The target is the energy transducer TonB from *Runella zeae*, shown here as a sequence that may be only one domain of the protein. The binder is an antibody Fv, a heavy and a light variable domain. Its residues carry the prefixes H: and L:, numbered sequentially along each chain, and any residue without a prefix belongs to the target. Everything below, structures and outcomes alike, is a plausible model prediction that no experiment has checked.

Target sequence: MNSSFSKLFFLGLFVAYFGTIMRCLSQTEMVFLRVETPPQFVGGQDSLTVYLKNNLRYPTQAYQAKITGKVMVRFVVGSNGEISKSEIISGIGYGCDEEALRVVTLFPKWVPGRQSGKNVAVQQILPIEFALD

Starting binder: VH: QVQLQQSRAELARPGASVKMSCKASGYNFTYSNMQWVKQRPGQALEWIGYIAPLFDSTKNNQKFKDKATLTADKSSSTAYMQLSSLTSDDSAVYYCARPKLEAEYWGQGTTLTVSS VL: DIVLTQSPAILSVTPGDSVSLSCRASQSISSSLHWYQQRSHESPRLLITYASSRASGIPSRFSGNGSGTDFTLNINSVETEDFGMYFCQQERSLPFTFGGGTKLEIK

Predicted structure:
């Protein structure tokens, strides 16, 4: 097994294997719980507030039952800003949990969190409020 | 009153591109997401994707990634969809819709016919 | 992608009959299931949100139930304007998907 032939053979296997690993690694990205710079909605909190006002709506059954409160949604802001792995941590029922999840699923890219000068994947927990005027 | 007014029917040849529009009124277009849906005659609806006009950000169904390009002009409150490399399978009615649950609003649809 | 399977494909009924339309999801979608009506040559019309809540302006003869994977749309005492196509849609996971539809037609 000489070095030139072995390197070409292993390089070919490495490229094919690396392609497979890249698919798997995109599903297992390390997720930080705390970072130096947290991820943020583009335009900050004020922009997020207006965005939610225009895209979150009261489920009819919740409105009729006068259900109010906060739905706590967990999701991951990836190192590329993409939103994934959204789930309800604490809900109020009556369709609000599903509505909160829908809105989070549809978020545009966020500004990623940073740690040690690098963009990293970060868990977020966001309260989504349903209030009656 | 919220209204979504779509552009007129299109007739196109295979291989061409078309750009159809959806003009919105009666709400905050810049901050409100808009979705696009395809329906071929006698068939089910297919979700194409949506656009968040504030950021020119889209989420597309992977099936339409190389077919449909979604854009928005915030100054005119108009969303656009461009369909490229047309084939007969692209002949359908295309709807824009504001995904707002209790009072969901749909455009009237734009019919595309692709024929040689 | 989450597949929604609607059954039956066609329901033939007489006005005044009560019917149930089924939608089954390929995986749990909790209650993130909506029902649409589409009459010939019209845009879809939202009927039921979150499995069971009637959308604004929808008559009380329409009702929905279910959670997880099995969902039902009920039409109590079908009226002549109810004939047309009925689609379910899920909004739990991207891409959002629609069922194949049930055609409600006059017998």
């Amino acid at each position: 097994m000489n070095s030139s032939f072995s390197k070409l053979f292993f390089l070919g296997l490495f490229v094919a294997y690396f392609g497979t690993i890249m698919r798997c690694l995109s599903q297992t990205e390390m997720v930080f719980l705390r970072v130096e710079t947290p991820p943020q909605f583009v335009g900050g909190q004020d922009s997020l507030t207006v965005y939610l006002k225009n895209n979150l709506r009261y489920p009819t059954q919740a409105y009729q039952a006068k259900i109010t409160g906060k739905v706590m949604v967990r999701f991951v802001v990836g190192s590329n800003g993409e939103i994934s792995k959204s789930e309800i941590i604490s809900g109020i029922g009556y369709g609000c949990d599903e509505e909160a999840l829908r809105v989070v699923t549809l978020f545009p890219k966020w500004v990623p969190g940073r740690q040690s000068g690098k963009n990293v994947a970060v868990q977020q927990i966001l309260p989504i409020e349903f209030a009656l005027d | 009153q919220v209204q979504l007014q779509q552009s007129r029917a299109e007739l196109a040849r295979p291989g061409a591109s078309v750009k159809m529009s959806c003009k919105a009124s009666g709400y905050n277009f810049t901050y409100s997401n808009m979705q696009w849906v395809k329906q071929r005659p006698g068939q089910a609806l297919e979700w194409i994707g949506y656009i968040a006009p504030l950021f020119d950000s889209t989420k597309n169904n992977q099936k339409f990634k190389d077919k449909a390009t979604l854009t928005a002009d915030k100054s005119s409150s108009t969303a656009y969809m461009q369909l490229s490399s047309l084939t007969s399978d692209d002949s359908a009615v295309y709807y824009c819709a504001r995904p707002k649950l209790e009072a969901e609003y749909w455009g009237q649809g734009t019919t595309l016919t692709v024929s040689s | 992608d989450i597949v929604l399977t609607q059954s039956p494909a066609i329901l033939s009924v007489t006005p005044g009959d009560s019917v149930s339309l089924s939608c089954r999801a390929s995986q749990s979608i909790s209650s993130s299931l909506h029902w649409y009506q589409q009459r010939s040559h019209e845009s879809p019309r939202l009927l039921i949100t979150y499995a069971s809540s009637r959308a604004s302006g929808i008559p009380s003869r329409f009702s929905g139930n279910g959670s997880g994977t099995d969902f039902t749309l009920n039409i109590n005492s079908v009226e002549t304007e109810d004939f047309g196509m009925y689609f379910c849609q899920q909004e739990r996971s991207l891409p959002f998907t629609f069922g194949g539809g049930t055609k409600l037609e006059i017998k």

The starting design sits across two helical stretches of the target, roughly Ser47 to Asn55 and Glu98 to Leu106, and the loops beside them. The heavy chain covers the first helix with H:Asn28, H:Tyr31 and H:Asn33. Its second loop reaches the other end of the site, where H:Phe55 lies on Phe41, Val42 and Pro108, and H:Lys59 pairs with Glu82. H:Lys100 and H:Glu102 both rest on Arg57. The light chain takes the second helix: L:Ser30 hydrogen-bonds to Glu98, L:Tyr50 covers Pro59, Gly95, Glu98 and Glu99, and L:Glu91, L:Arg92, L:Leu94 and L:Phe96 line up along Leu101 to Leu106.

Round one makes two neighbouring swaps in the third heavy loop. Binding of this binder to the target, given H:Lys100→Gly with H:Leu101→Gly, is predicted to rise. Before the swaps, H:Lys100 lies on Arg57, positive against positive, while H:Leu101 only grazes Glu99 and Arg102. Afterwards H:Gly100 makes light contact at most, H:Gly101 forms a backbone-to-backbone hydrogen bond with Asn54, and H:Glu104 gains a salt bridge with Arg57. Relief of the charge clash probably helps, but the two swaps arrive together and their shares can't be separated. Both carry forward into the current lead.

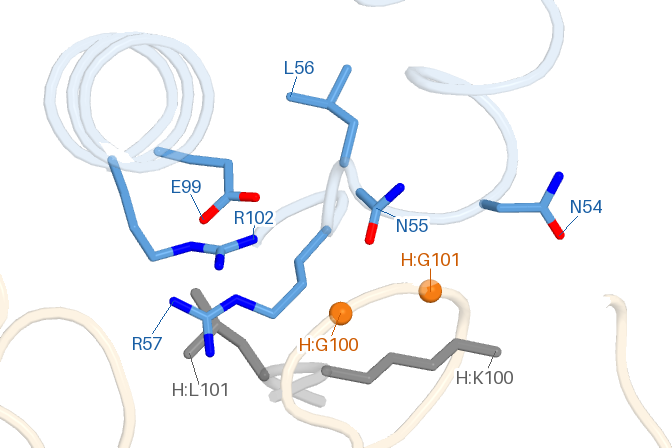
H:Lys100→Gly and H:Leu101→Gly in close-up, with the old side chains gray, the new residues orange and the target's Asn54, Asn55, Leu56, Arg57, Glu99 and Arg102 blue. These views use one predicted model apiece and draw its polar contacts as dashes; only those that persist from model to model count as bonds in the text.

The next round goes to the first heavy loop. Variant H:Asn28→Arg, scored against the target: a predicted loss in affinity. H:Asn28 sits snugly on Asn54, whereas the arginine only skims Val50 and Asn54. Next door, H:Tyr31 gives up its packing on Ser47 and Tyr51. A likely reading is that the bulkier, charged side chain fits poorly here and unsettles the tyrosine. The current lead keeps H:Asn28.

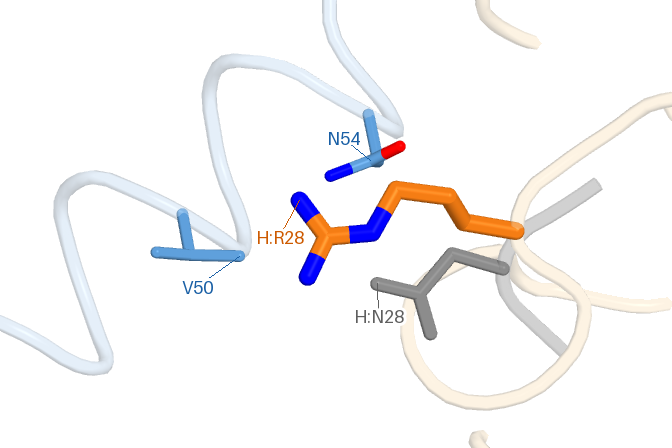
H:Asn28→Arg in close-up, with the target's Val50 and Asn54.

Round three pairs a swap at that tyrosine with one in the second light loop. The likely effect of H:Tyr31→Arg plus L:Arg54→Tyr is that predicted binding gets weaker. H:Tyr31 lies on Ser47, Val50, Tyr51 and Asn54, and its backbone bonds to Asn55. The arginine keeps that backbone bond but packs only on Val50 and Asn54. L:Tyr54 holds the same backbone hydrogen bond to Thr60 that L:Arg54 did. The contacts therefore point towards the lost aromatic ring, though the pairing leaves this unproven. Neither swap is kept.

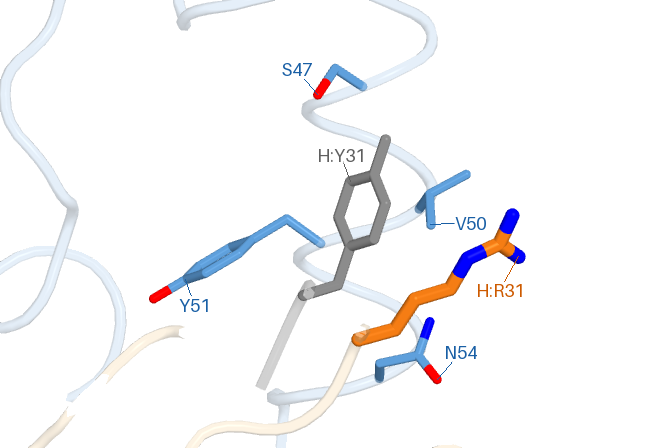
H:Tyr31→Arg in close-up, with the target's Ser47, Val50, Tyr51 and Asn54.

Round four stays on the light chain. The variant with L:Arg54→Gly and L:Phe96→Ile looks, by prediction, like neither a better nor a worse binder than the running best. Glycine at 54 again keeps the backbone bond to Thr60. At 96, phenylalanine rests on Leu106 and isoleucine has no lasting contact, but L:Leu94 moves onto Leu106. That replacement may offset the loss. The model also drops the H:Gly101 bond to Asn54 and the H:Glu104 salt bridge, with no visible penalty. The current lead stands.

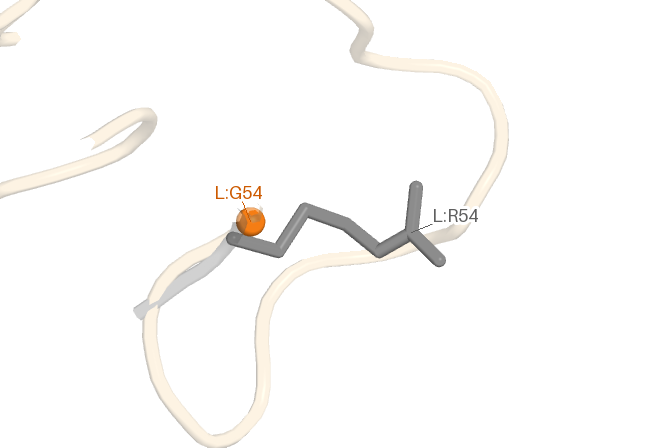
L:Arg54→Gly in close-up, where no target residue is near enough to be drawn.

Round five returns to the heavy chain, at the centre of the site. The complex between the target and the variant carrying H:Asn33→Tyr and H:Gly101→Ser is predicted to bind less tightly than the running best. H:Asn33 hydrogen-bonds to Tyr51 and packs on it. The tyrosine abandons Tyr51 for Asn55, Leu106 and a hydrogen bond to Arg102, and H:Tyr31 loses its hold on Ser47 and Tyr51. Meanwhile the backbone bond at 101 shifts from Asn54 to Tyr58. The larger ring probably displaces a well-matched small polar group, but the change at 101 may contribute too. Both swaps are dropped.

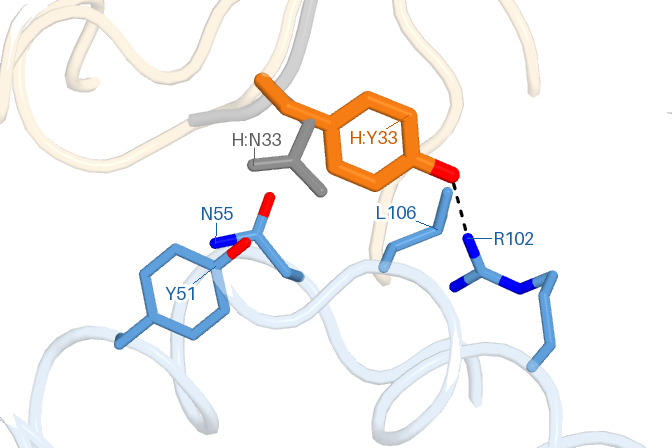
H:Asn33→Tyr in close-up, with the target's Tyr51, Asn55, Arg102 and Leu106.

Round six puts a histidine into each chain. H:Pro99→His with L:Ser52→His was evaluated for its effect on binding to the target, and the predicted call is neutral. H:Pro99 loses its backbone hydrogen bond to Arg57, and the histidine there makes only glancing contacts. L:Ser52 loses its hydrogen bond to Gln61. The salt bridge from H:Glu104 to Arg57 goes as well. On contacts alone this ought to cost something, so they don't explain the level result. The current lead is unchanged.

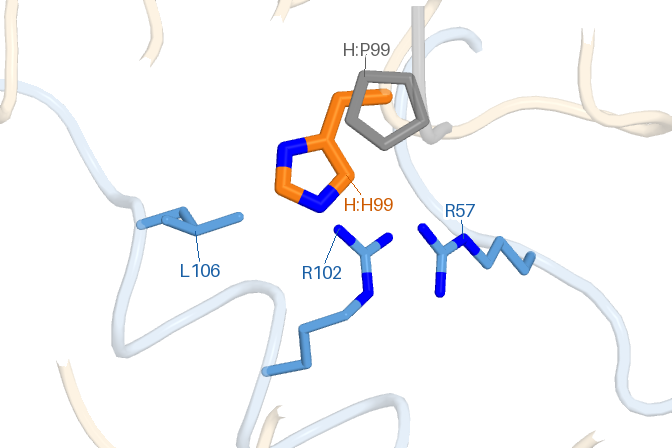
H:Pro99→His in close-up, with the target's Arg57, Arg102 and Leu106.

Round seven is a single small swap in the first heavy loop. Binding of this binder to the target, given H:Thr30→Ala, is predicted to rise. Neither the threonine nor the alanine has a steady contact with the target. The one visible gain is elsewhere, where H:Phe55 adds packing on Tyr51. Nothing in the contacts ties that to position 30, so the cause stays open. The alanine joins the current lead.

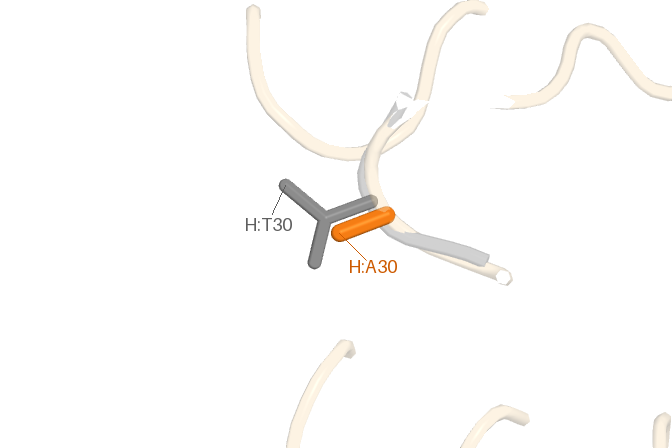
H:Thr30→Ala in close-up, where no target residue is near enough to be drawn.

Round eight tries position 28 again, this time with a side chain of similar size. Variant H:Asn28→Asp, scored against the target: no predicted change in affinity. The aspartate packs on Asn54 just as the asparagine does, and H:Tyr31 picks up a hydrogen bond to Ser47. Similar size probably explains why this swap is tolerated where arginine is not. H:Asn28 stays in the current lead.

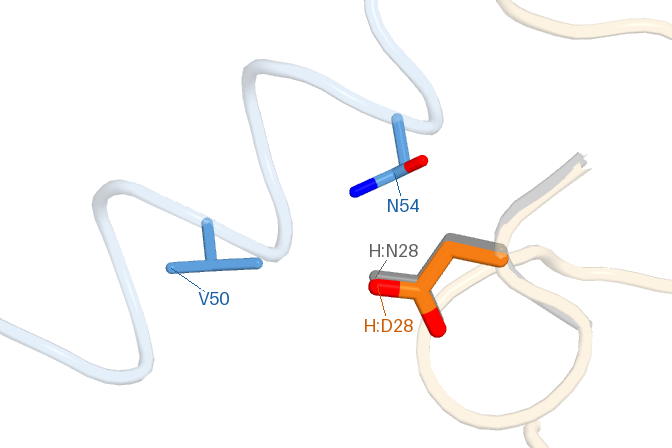
H:Asn28→Asp in close-up, with the target's Val50 and Asn54.

Round nine makes two swaps in the light chain. The likely effect of L:Ser32→Asp plus L:Ser53→Thr is that predicted binding gets weaker. L:Thr53 keeps the hydrogen bond to Gln61 and packs on Thr60 and Gln61. L:Asp32, however, sits against Glu98, negative beside negative, while L:Ser30 loses its hydrogen bond to Glu98 and L:Tyr50 comes off Pro59. Repulsion at Glu98 is the likelier fault, though the pair isn't split. The lead keeps both serines.

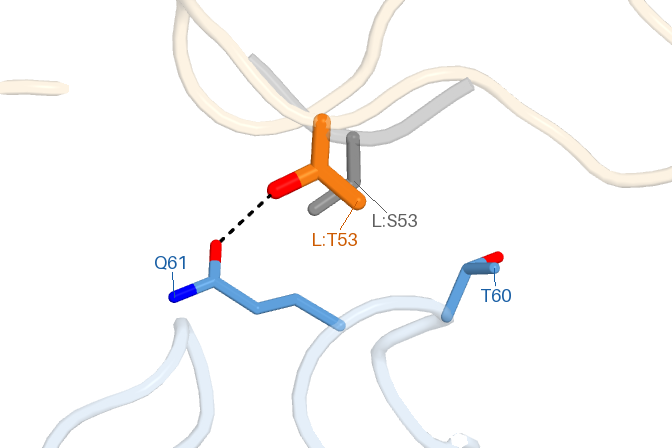
L:Ser53→Thr in close-up, with the target's Thr60 and Gln61.

Round ten combines the position 28 swap already seen with a new one in the third heavy loop. The variant with H:Asn28→Asp and H:Gly100→Asp looks, by prediction, like a worse binder than the running best. H:Asp28 packs on Asn54 as before, and alone it was neutral on this same lead, so suspicion falls on position 100. There the aspartate only grazes Arg57, forming no salt bridge despite the opposite charge, and H:Tyr50 loses its hydrogen bond to the backbone of Leu106. A charged side chain seems to gain too little here to repay its bulk. Neither swap is adopted.

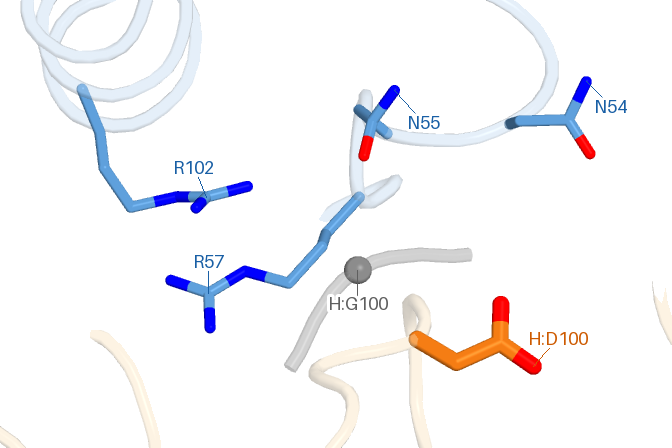
H:Gly100→Asp in close-up, with the target's Asn54, Asn55, Arg57 and Arg102.

Round eleven trims a residue in the third light loop. The complex between the target and the L:Ser93→Gly variant is predicted to bind as tightly as the running best. Neither residue has a steady contact with the target, and no other contact shifts, which fits the level outcome. The serine remains.

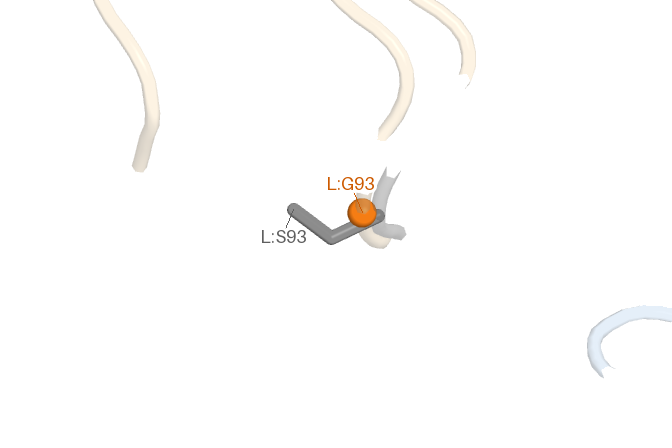
L:Ser93→Gly in close-up, where no target residue is near enough to be drawn.

Round twelve shortens an acid in the third heavy loop. H:Glu102→Asp was evaluated for its effect on binding to the target, and the predicted call is neutral. H:Glu102 leaned on Arg57 in the starting design, but in the current lead it has no steady contact, and neither does the aspartate. H:Pro99 gains a backbone bond to Arg57 while H:Asn33 loses packing on Asn55. With the charge kept and no direct contact at stake, little change is unsurprising. The glutamate stays.

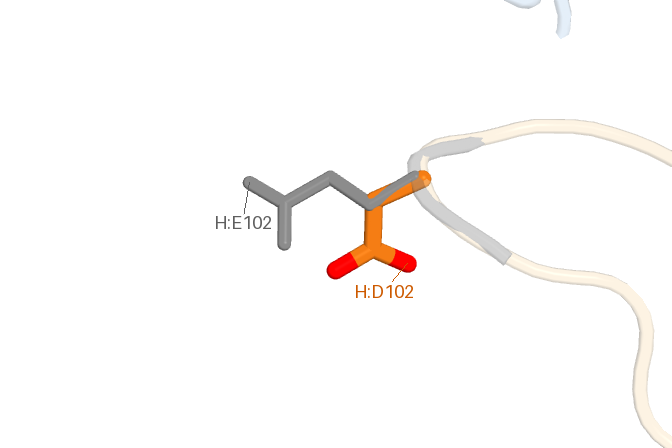
H:Glu102→Asp in close-up, where no target residue is near enough to be drawn.

Round thirteen moves to the second heavy loop. Binding of this binder to the target, given H:Leu54→Lys, is predicted to rise. Position 54 has no steady target contact with either side chain. Around it the changes are mixed: H:Lys59 exchanges its salt bridge with Glu82 and its packing on Leu106 for a hydrogen bond to the backbone of Thr105, and L:Ser53 gains one to the backbone of Gln61. These don't clearly account for the gain. The lysine enters the current lead.

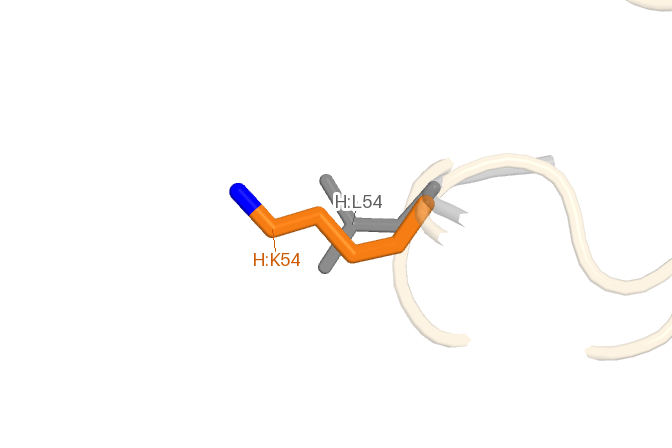
H:Leu54→Lys in close-up, where no target residue is near enough to be drawn.

Round fourteen tests one of the earlier light-chain swaps by itself. Variant L:Phe96→Ile, scored against the target: no predicted change in affinity. As in round four, the isoleucine lets go of Leu106 and L:Leu94 takes up packing there. H:Lys59 also returns to Glu82 and Leu106. One greasy neighbour covering for another is a reasonable inference. The current lead keeps the phenylalanine.

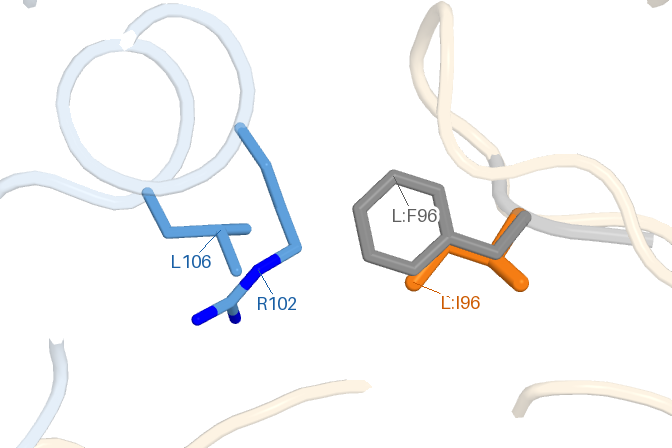
L:Phe96→Ile in close-up, with the target's Arg102 and Leu106.

Round fifteen replaces an acid in the third light loop. The likely effect of L:Glu91→Leu is that predicted binding gets weaker. In the current lead, L:Glu91 forms a salt bridge with Arg57 and packs on Arg102. The leucine still packs on Arg102 but can't pair with Arg57, and L:Tyr50 loses its hydrogen bond to Arg57 too. New packing by L:Phe96 on Arg102 and Thr105 doesn't make up the difference. Loss of the negative charge is the probable reason, and the glutamate stays.

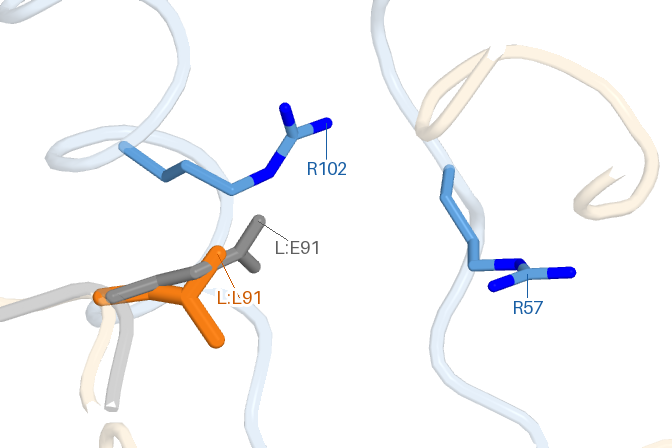
L:Glu91→Leu in close-up, with the target's Arg57 and Arg102.

The overall best is therefore the lead set in round thirteen, carrying H:Lys100→Gly, H:Leu101→Gly, H:Thr30→Ala and H:Leu54→Lys. It is predicted to bind far better than the starting design, and its modelled interface is a confident one.

Best design: VH: QVQLQQSRAELARPGASVKMSCKASGYNFAYSNMQWVKQRPGQALEWIGYIAPKFDSTKNNQKFKDKATLTADKSSSTAYMQLSSLTSDDSAVYYCARPGGEAEYWGQGTTLTVSS VL: DIVLTQSPAILSVTPGDSVSLSCRASQSISSSLHWYQQRSHESPRLLITYASSRASGIPSRFSGNGSGTDFTLNINSVETEDFGMYFCQQERSLPFTFGGGTKLEIK

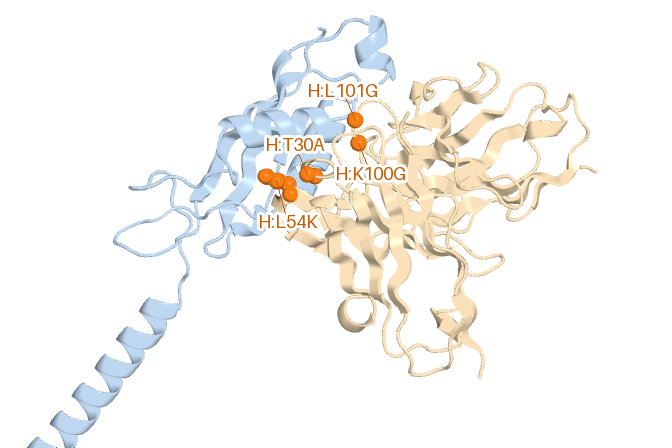
The whole complex, with the target pale blue, the binder pale orange and the side chains that differ from the start shown as orange spheres.

What the predictions favor on this target is a close polar and aromatic fit on the first helix, with charge placed carefully around Arg57 and Glu98. H:Tyr31 and H:Asn33 carry the first helix: an aromatic ring at 31 and a small polar side chain at 33 look worth keeping, though each was only challenged alongside a second swap. Position H:28 accepts asparagine or aspartate but not arginine.

Arg57 wants a negative partner, and L:Glu91 provides it. Acid placed elsewhere nearby is no substitute, as H:Asp100 suggests. The tip of the third heavy loop does best with glycines at 100 and 101, bearing in mind that they arrived as a pair. Near Glu98, uncharged polar residues such as L:Ser30 and L:Ser32 seem safer than an added acid. Leu106 needs greasy cover, but L:Leu94 can supply it when L:Phe96 is cut back.

H:Tyr50, H:Phe55, H:Arg98 and L:Tyr50 also make substantial contacts in the best model, but no swap tests them, so they are best left alone until one does. H:Thr30→Ala and H:Leu54→Lys are a reminder that positions without direct contact can still shift the prediction, for reasons the contacts don't reveal.